# Nanobody mutations against an (S)-ureidoglycine aminohydrolase cupin domain-containing protein

Target, (S)-ureidoglycine aminohydrolase cupin domain-containing protein: MTPIVKRLTADTEFSPQTPVAQPLGDVISQTRVAISQVLEDPRVSLGLWECTPGTWRRQVLQAEYSYFISGKGQFTPDEGEPIHFQGGDAVYFAPGTTGVWNIEETVTKHYFIVG

Starting nanobody, numbered sequentially along its chain: QVQLVESGGGLVQPGGSLRLSCVASGFSISSSDSLSVGWFRQAPGKEREGLSLIWNYGGGATSYSDSVKGRFTISRDNAKNTVYLQMNSLKPEDTAVYYCVAKDIIMQNLFVYWGQGTQVTVSS

Structure prediction before any mutation:
Amino acid sequence: MTPIVKRLTADTEFSPQTPVAQPLGDVISQTRVAISQVLEDPRVSLGLWECTPGTWRRQVLQAEYSYFISGKGQFTPDEGEPIHFQGGDAVYFAPGTTGVWNIEETVTKHYFIVG
Amino acid sequence: QVQLVESGGGLVQPGGSLRLSCVASGFSISSSDSLSVGWFRQAPGKEREGLSLIWNYGGGATSYSDSVKGRFTISRDNAKNTVYLQMNSLKPEDTAVYYCVAKDIIMQNLFVYWGQGTQVTVSS
Repeated sequence: MTPIVKRLTADTEFSPQTPVAQPLGDVISQTRVAISQVLEDPRVSLGLWECTPGTWRRQVLQAEYSYFISGKGQFTPDEGEPIHFQGGDAVYFAPGTTGVWNIEETVTKHYFIVG
Repeated sequence: QVQLVESGGGLVQPGGSLRLSCVASGFSISSSDSLSVGWFRQAPGKEREGLSLIWNYGGGATSYSDSVKGRFTISRDNAKNTVYLQMNSLKPEDTAVYYCVAKDIIMQNLFVYWGQGTQVTVSS
């Protein structure tokens, strides 16, 4: 079987917006995803993610690489130093990471998750 | 408890057809916009191969691997919590264990559930 090389584009429209599960303030971030066609491997997920401003708690269950296309904010892990990010930055989250997002300007990012 | 149970496998002659079913329990296949359900297979001594996926949003968008496009059709029945794979024009190289897989992204986390598999044998 020949390996597949695929240009990554959103294969689906963005989902409806969904509020974050654990908001920490009055401004409640809304998120949505546009999933890229999976590379025939269920252990990975690729796509676009959008998150509006707000502060909220996140648990990262699987390894995640994210490249931020636009927006800005920070992620403060429960253990460790805050990570500031903006468009053009990339961030790796190790499995089991917990912490707080503070989204200052609406973020759009490409994500790659390996389960 | 989340479960996926496949059925409809068996022995069939080349050129024949089978319809596989995947019944979900412990969750609804329509519960999340980012959920997809699909089919993988594994022949002896080979890696698992993804065949087809169907998503909840985008009007139930579907995808197919090149190896089955045009011969296999995925569909769903939300009322029965069931996803189907119609397999036509079967070939000996389609002989494999066929697995149902459900996949979702919830709050940027990936959740994957596998069925037990059903054997399909294409032999004259």

All structures and binding outcomes here were computed, not measured.

Step 1. K103Q replaced a CDR3 lysine that grazed target D41, P42 and V44. With K103Q, the predicted hold on the target loosened sharply relative to the starting design, the incumbent. The variant could not be placed reliably. The lysine's charge or reach probably mattered more than its light contacts suggested.

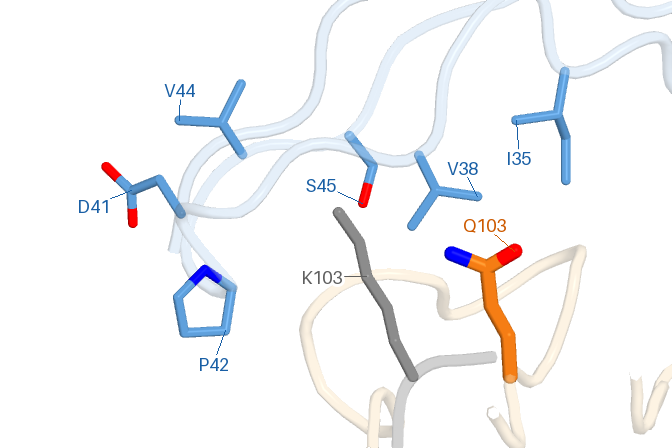
K103Q near target D41, P42 and V44, with the old side chain gray, the new one orange and target residues blue. Dashes in these pictures mark polar contacts in a single prediction; the text counts only contacts that most of the models share.

Step 2. S34Y/Q108Y/L110S changed CDR1 and CDR3. Binder S34 had brushed target V33 and I35. Binder Q108 had rested against target W49 and R58, hydrogen-bonding to target K109 and, through its own backbone, to R58. Binder L110 had lain against target S45, its backbone bonded to Q62. The variant was predicted to engage the target less strongly than the incumbent did. No dependable binding geometry emerged to separate the three effects.

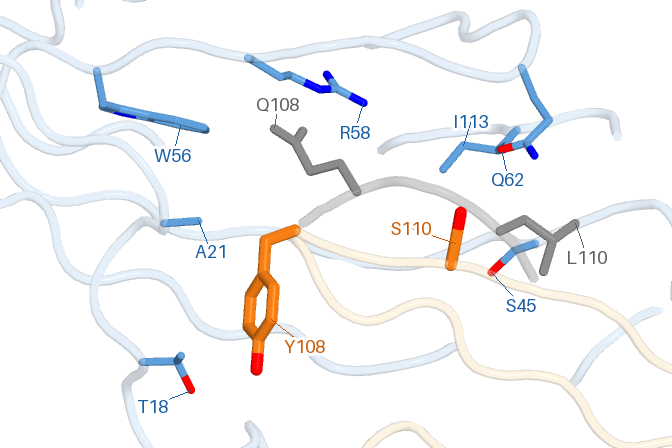
Q108Y and L110S laid onto the incumbent's pose, near target S45, R58 and Q62.

Step 3. M107I/Q108W altered binder M107, which touched target V20 and W56, and its neighbour beside target W49 and R58. Engineered into the incumbent, these mutations greatly loosened modelled binding. The pose was uncertain, but a branched residue followed by a bulky indole may have fitted poorly where two flexible chains had been.

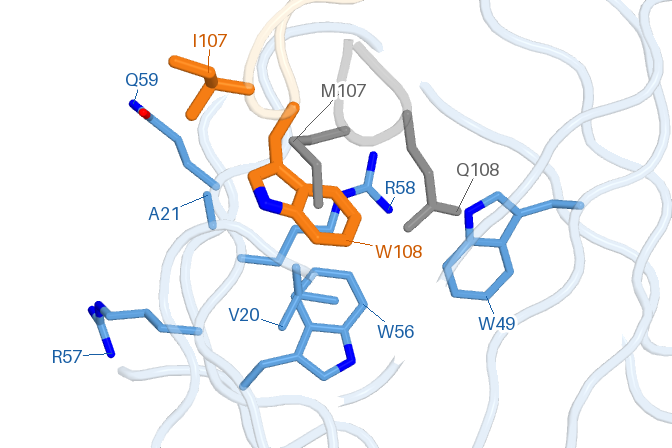
M107I/Q108W overlaid on the incumbent's pose, with target V20, W49, W56 and R58.

Step 4. Q108Y/N109W exchanged two CDR3 amides for aromatics. Binder Q108 had bonded to target K109, while binder N109 had bonded to the backbone of target Q59 and L61 and leaned on L61. Scored against the target, the variant showed a large loss in predicted affinity. It had no trustworthy pose, so crowding and lost hydrogen bonds remained only possible causes.

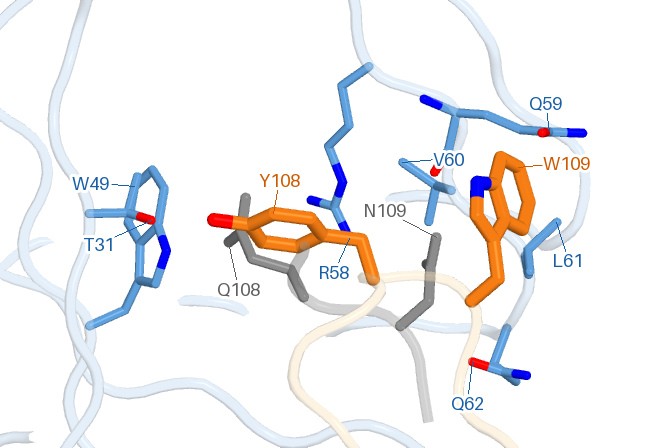
Q108Y/N109W superposed on the incumbent's pose, beside target W49, R58, Q59 and L61.

Step 5. Q108W/L110N enlarged the binder residue facing target W49 and R58 and put a polar amide in place of the leucine against target S45. Versus the incumbent, the variant was predicted to bind far more weakly, and its placement was unresolved. Aromatics at binder position 108 had repeatedly accompanied losses, though always alongside other mutations.

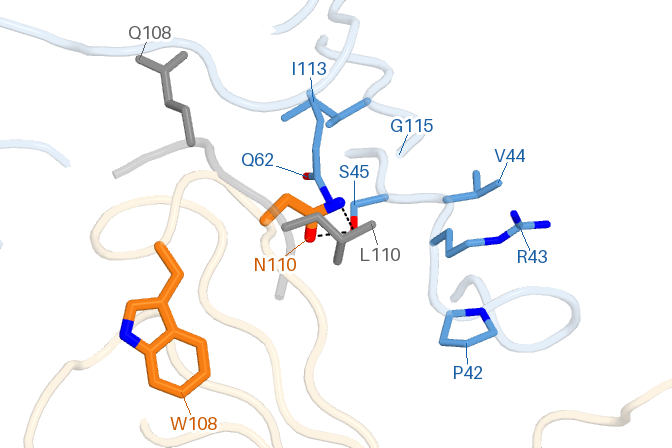
Q108W/L110N with target V44, S45, Q62 and I113.

Step 6. W55R/Y57S/M107D changed CDR2 and CDR3. Binder W55 had pressed against target Q37, binder Y57 had touched target E13 and bonded to the I35 backbone, and binder M107 had met target V20 and W56. With these mutations, the predicted hold tightened, and the variant became the incumbent. Binder R55 only skimmed target E13, I35 and Q37, binder S57 had no lasting contact, and binder D107 grazed target V20, A21 and R58. These thinner contacts did not explain the gain. Attraction of the new charges to target E13 and R58 was conceivable, but no mutation could be credited alone.

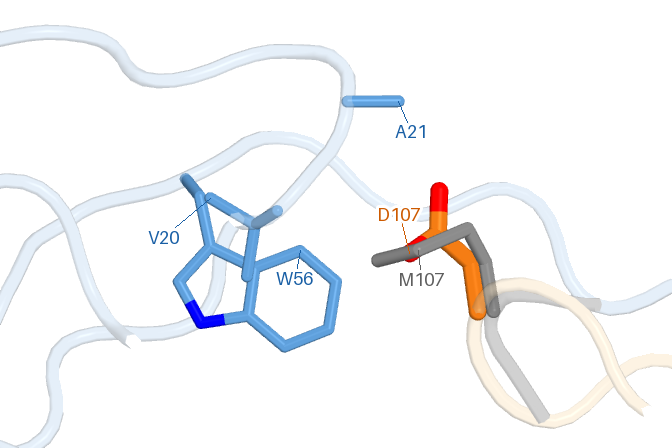
M107D beside target V20, A21 and W56.

Step 7. F111E replaced the CDR3 phenylalanine lying against target L61. The variant engaged the target far less strongly in the prediction than the incumbent did. No reliable pose resulted, but a carboxylate was probably a poor substitute for a ring covering a hydrophobic leucine.

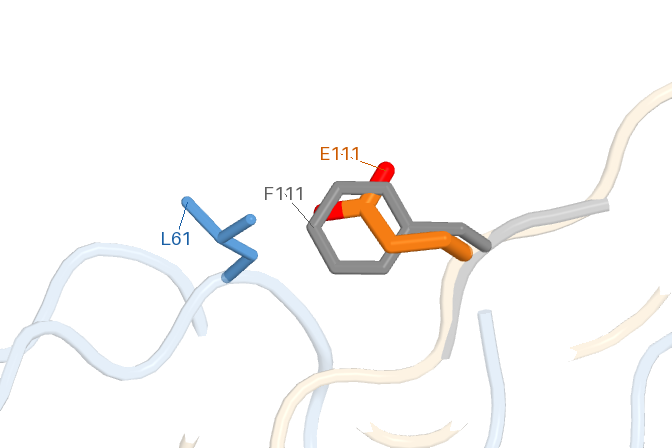
F111E next to target L61.

Step 8. G58L/K103D altered CDR2 G58, which brushed target E13, and binder K103, which now sat against target P42 and bonded to the V44 backbone. Built into the incumbent, the pair severely loosened computed binding and left the pose undetermined. Charge reversal near target D41 was a plausible cause, although losing the glycine's flexibility could also have contributed.

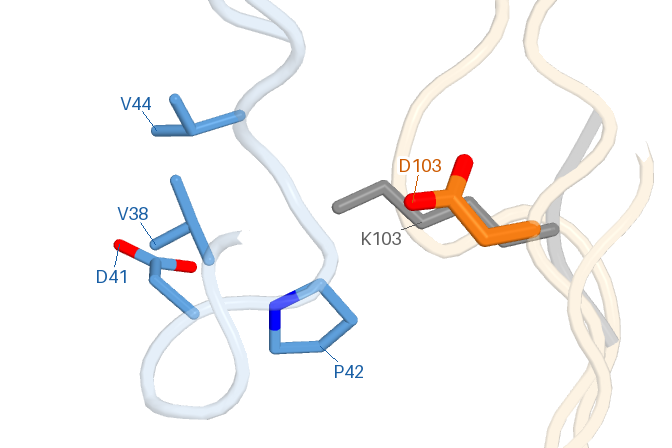
K103D laid onto the incumbent's pose, among target V38, D41, P42 and V44.

Step 9. D107P/Q108G replaced the binder aspartate grazing target V20, A21 and R58 and the glutamine contacting target W49, R58 and K109. Against the target, this variant showed a steep loss in predicted affinity, with no credible placement. Proline restricts the backbone and glycine lacks a side chain, so both loop shape and packing may have suffered.

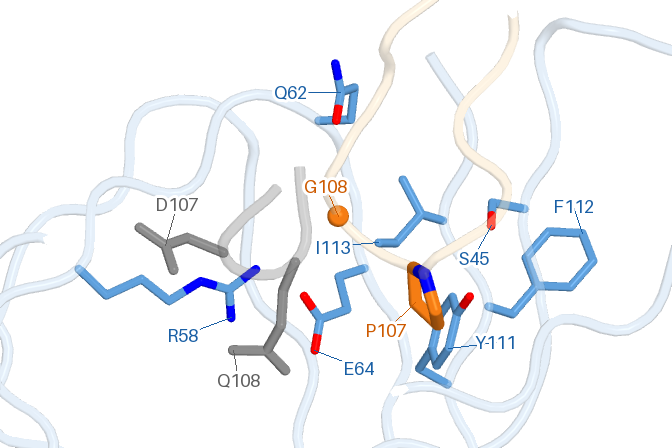
D107P/Q108G overlaid on the incumbent's pose, near target R58, Y111 and I113.

Step 10. K103R/D107S changed the binder lysine at target P42 and V44 and the aspartate near target V20, A21 and R58. Compared with the incumbent, the variant was expected to bind much more weakly. Its contacts could not be assigned. Keeping a positive charge at binder position 103 was not enough in this pairing.

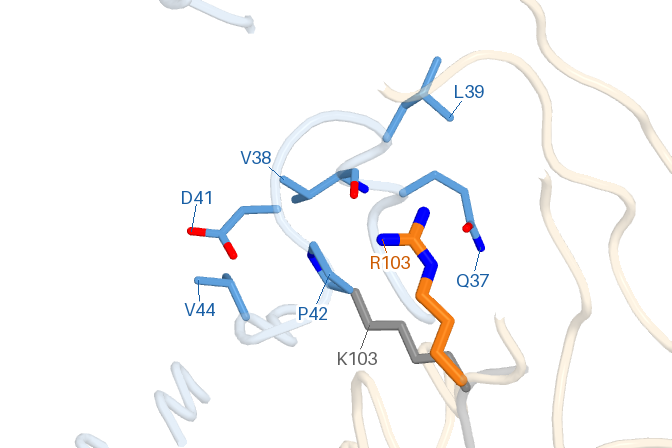
K103R superposed on the incumbent's pose, with target V38, D41, P42 and V44.

Step 11. D33N neutralized a CDR1 aspartate resting on target P16. With D33N, the modelled hold tightened, and the mutation was carried forward. Binder N33 stayed against target P16 and added hydrogen bonds to its backbone and to T18. Elsewhere, binder D107 gained a bond to the target A21 backbone and contact with W56. The amide probably helped because, unlike a carboxylate, it can donate a hydrogen bond to a backbone carbonyl.

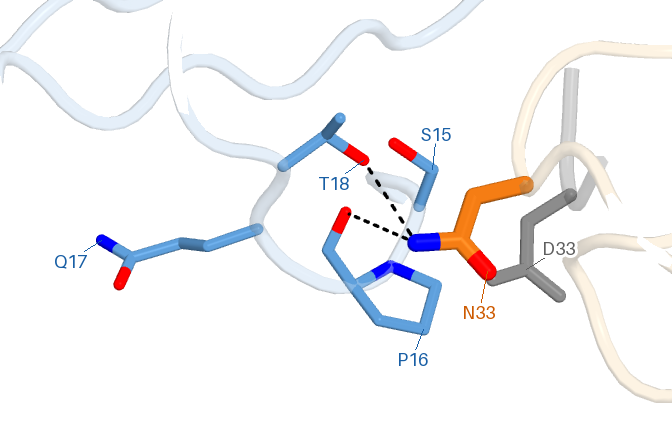
D33N along target S15, P16, Q17 and T18.

Step 12. K103A trimmed the binder lysine that met target P42 and bonded to the V44 backbone. The variant was predicted to engage the target much less strongly than the incumbent did, and no convincing pose was found. Like K103Q, this isolated change suggested a need for the long, positively charged side chain.

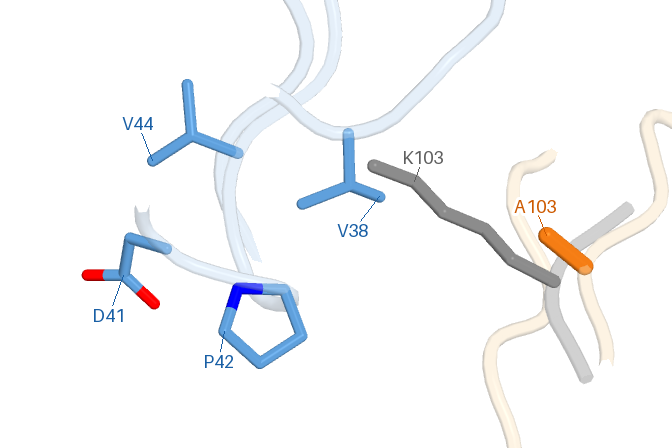
K103A facing target V38, D41, P42 and V44.

Step 13. N109S shortened the CDR3 asparagine bonded to the backbone of target Q59 and L61. Introduced into the incumbent, the mutation greatly loosened predicted binding. The geometry was uncertain, but serine was probably too short to bridge both backbone sites.

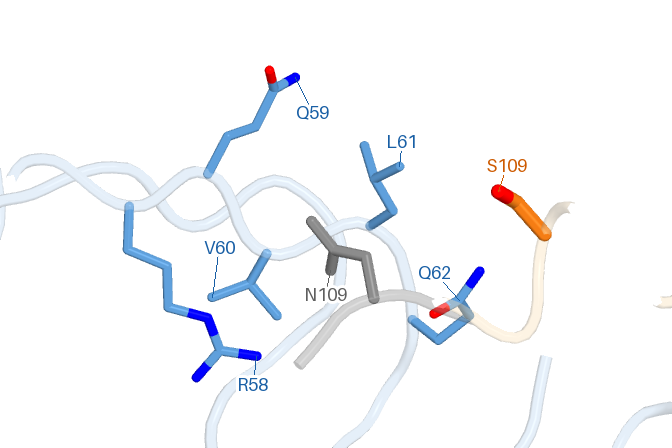
N109S laid onto the incumbent's pose, beside target Q59, V60 and L61.

Step 14. I105V removed one carbon from a CDR3 side chain touching target Y111. Assessed against the target, the variant showed a large loss in computed affinity. The binder shifted, and its V105 only skimmed target I35, S45 and Y111. Isoleucine's extra reach apparently helped seat the loop against these strands.

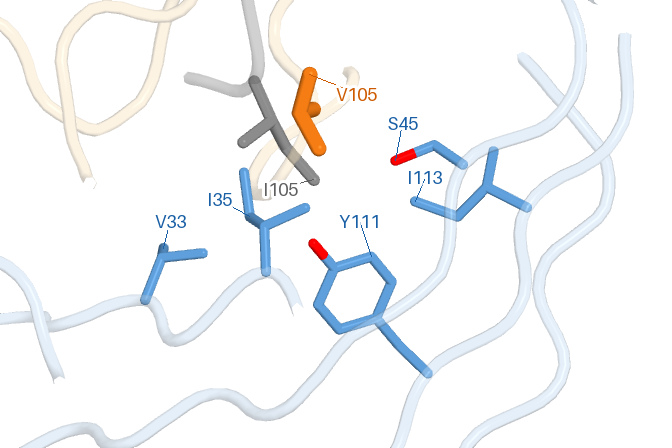
I105V with target I35, S45 and Y111.

Step 15. S57Y/Q108M restored tyrosine where binder S57 now touched target S15, and replaced the glutamine nestled among target W49, R58, Y111 and I113 and bonded to R58 and K109. Versus the incumbent, the variant was predicted to bind tighter, and it took the incumbent's place. Binder Y57 lay against target F14 and S15 and bonded to the I35 backbone. Binder M108 gave up the glutamine's hydrogen bonds but packed against all the same neighbours, including target K109. Binder N33 gained a bond to the target Q17 backbone, and binder G50 formed a backbone-to-backbone bond with target L39. Flexible, nonpolar methionine plausibly suited its largely hydrophobic surroundings, though its effect could not be separated from the tyrosine's.

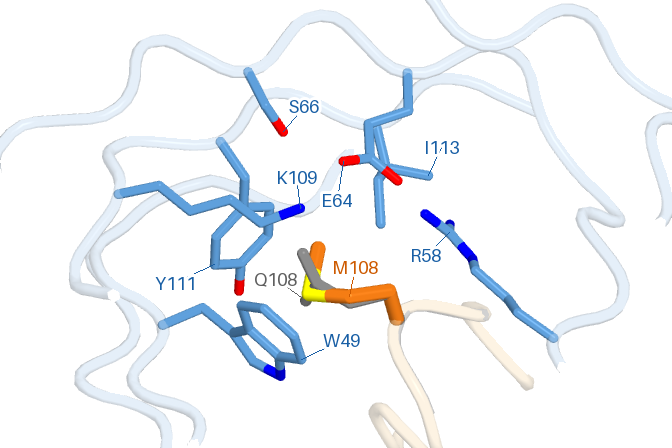
Q108M among target W49, R58, K109, Y111 and I113.

Step 16. L53F/Y57V/K103L changed the CDR2 leucine against target Q37 and L39, the tyrosine at target F14, S15 and I35, and the lysine at target P42 and V44. With these mutations, the predicted hold loosened greatly. Binder F53 kept the leucine's partners, while binder V57 met target E13 and S15 without the I35 bond. Binder L103 merely brushed target Q37 and P42. Binder S63 and L110 lost contact with target Q37 and V44, respectively, although the binder M108 backbone gained a bond to target R58. The missing bonds to the target backbone probably contributed.

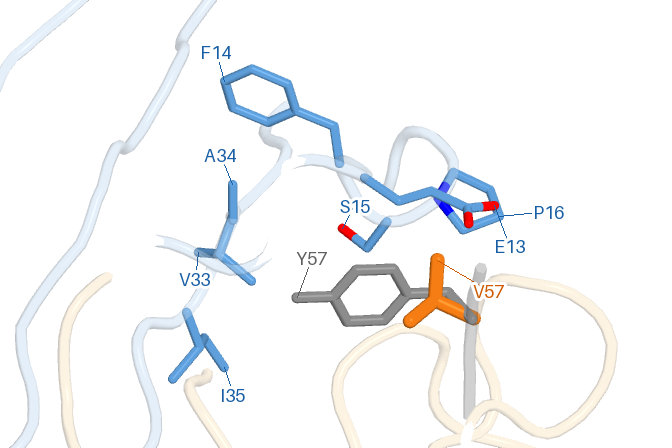
Y57V near target E13, F14, S15 and I35.

Step 17. G58S/K103N replaced the binder glycine grazing target E13 and the lysine held at target P42 and V44. In the model, the variant engaged the target far less strongly than the incumbent did. Neither new residue kept a stable contact, and the binder moved, losing its N33, G50 and S63 interactions with target Q17, L39 and Q37, respectively. Given steps 1 and 12, removal of the lysine was the likelier cause.

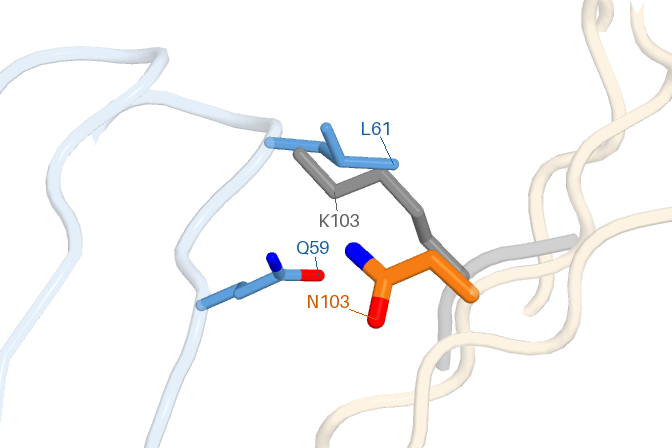
K103N with the incumbent laid onto the new pose, showing target Q59 and L61.

Step 18. D107V/M108D/N109Y changed consecutive CDR3 residues. The aspartate had contacted target V20, A21 and W56, the methionine had occupied the site around target W49 and Y111, and the asparagine had bonded to target Q59 and L61. Engineered into the incumbent, the mutations sharply loosened predicted binding. Binder V107 met target V20, T31 and W56, but binder D108 left the methionine's site for glancing contacts, and binder Y109 touched target L61 without the backbone bonds. Contacts elsewhere were both gained and lost. The cost of burying a carboxylate and the loss of the asparagine's bonds were both likely factors.

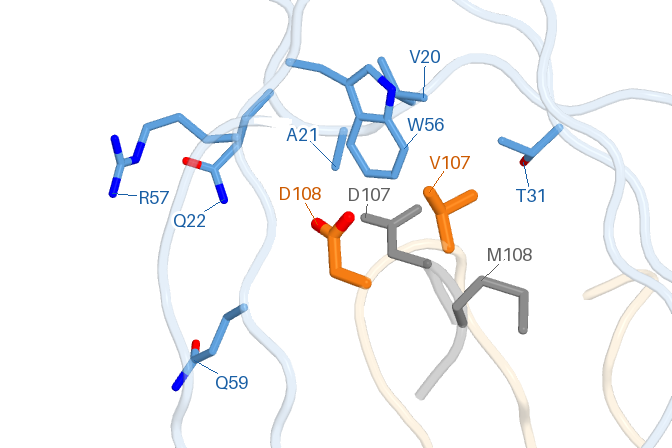
D107V and M108D with the incumbent laid onto the new pose, near target V20, T31 and W56.

Step 19. K103R/D107G replaced the binder lysine at target P42 and V44 and the aspartate that touched target V20 and W56 and bonded to the A21 backbone. Set against the incumbent, the variant was predicted to bind more weakly. Binder R103 stayed on target P42 but bonded to the backbone of V38 instead of V44, and binder G107 scarcely reached target R58. The binder M108 backbone gained a bond to target R58, while binder S63 left target Q37. Either the redirected bond or the lost aspartate contacts could have caused the decline.

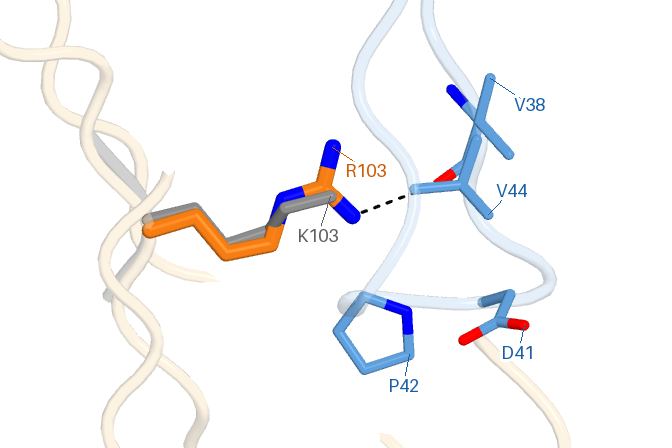
K103R beside target V38, D41, P42 and V44.

The best design was that of step 15, carrying D33N/W55R/M107D/Q108M relative to the start, and it was predicted to bind far more tightly than the starting nanobody.

Final sequence: QVQLVESGGGLVQPGGSLRLSCVASGFSISSSNSLSVGWFRQAPGKEREGLSLIRNYGGGATSYSDSVKGRFTISRDNAKNTVYLQMNSLKPEDTAVYYCVAKDIIDMNLFVYWGQGTQVTVSS

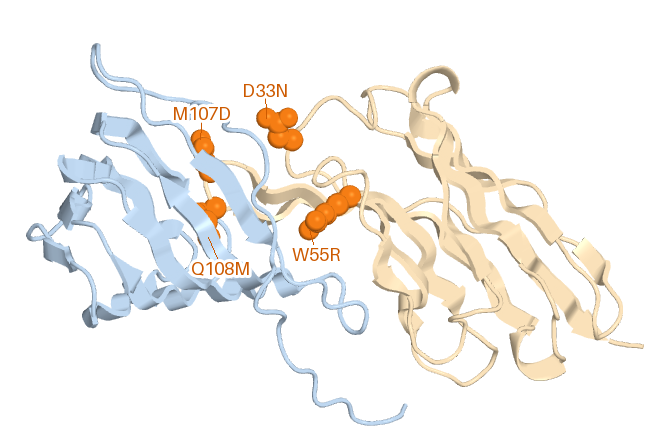
The final complex, with the target pale blue, the binder pale orange and side chains differing from the start as orange spheres.

Overall, the predictions favored an interface carried by CDR3. Single mutations gave the clearest evidence, supporting binder K103 for reaching the target V44 backbone, binder I105 for filling space against the target strands, binder N109 for bridging the backbone of target Q59 and L61, and binder F111 for covering target L61. Combined mutations gave less direct support to a flexible hydrophobic residue at binder 108, among target W49, Y111 and I113, with aspartate at binder 107 and leucine at binder 110.

Outside CDR3, the predictions favored a hydrogen-bond donor at binder 33, facing the target loop from P16 to T18, and, less certainly, tyrosine at binder 57, beside target F14 and I35. They disfavored every tested variant that replaced binder K103, even with arginine, along with shorter side chains at binder 105 or 109, an acid at binder 111, and combinations placing an aromatic, glycine or aspartate at binder 108.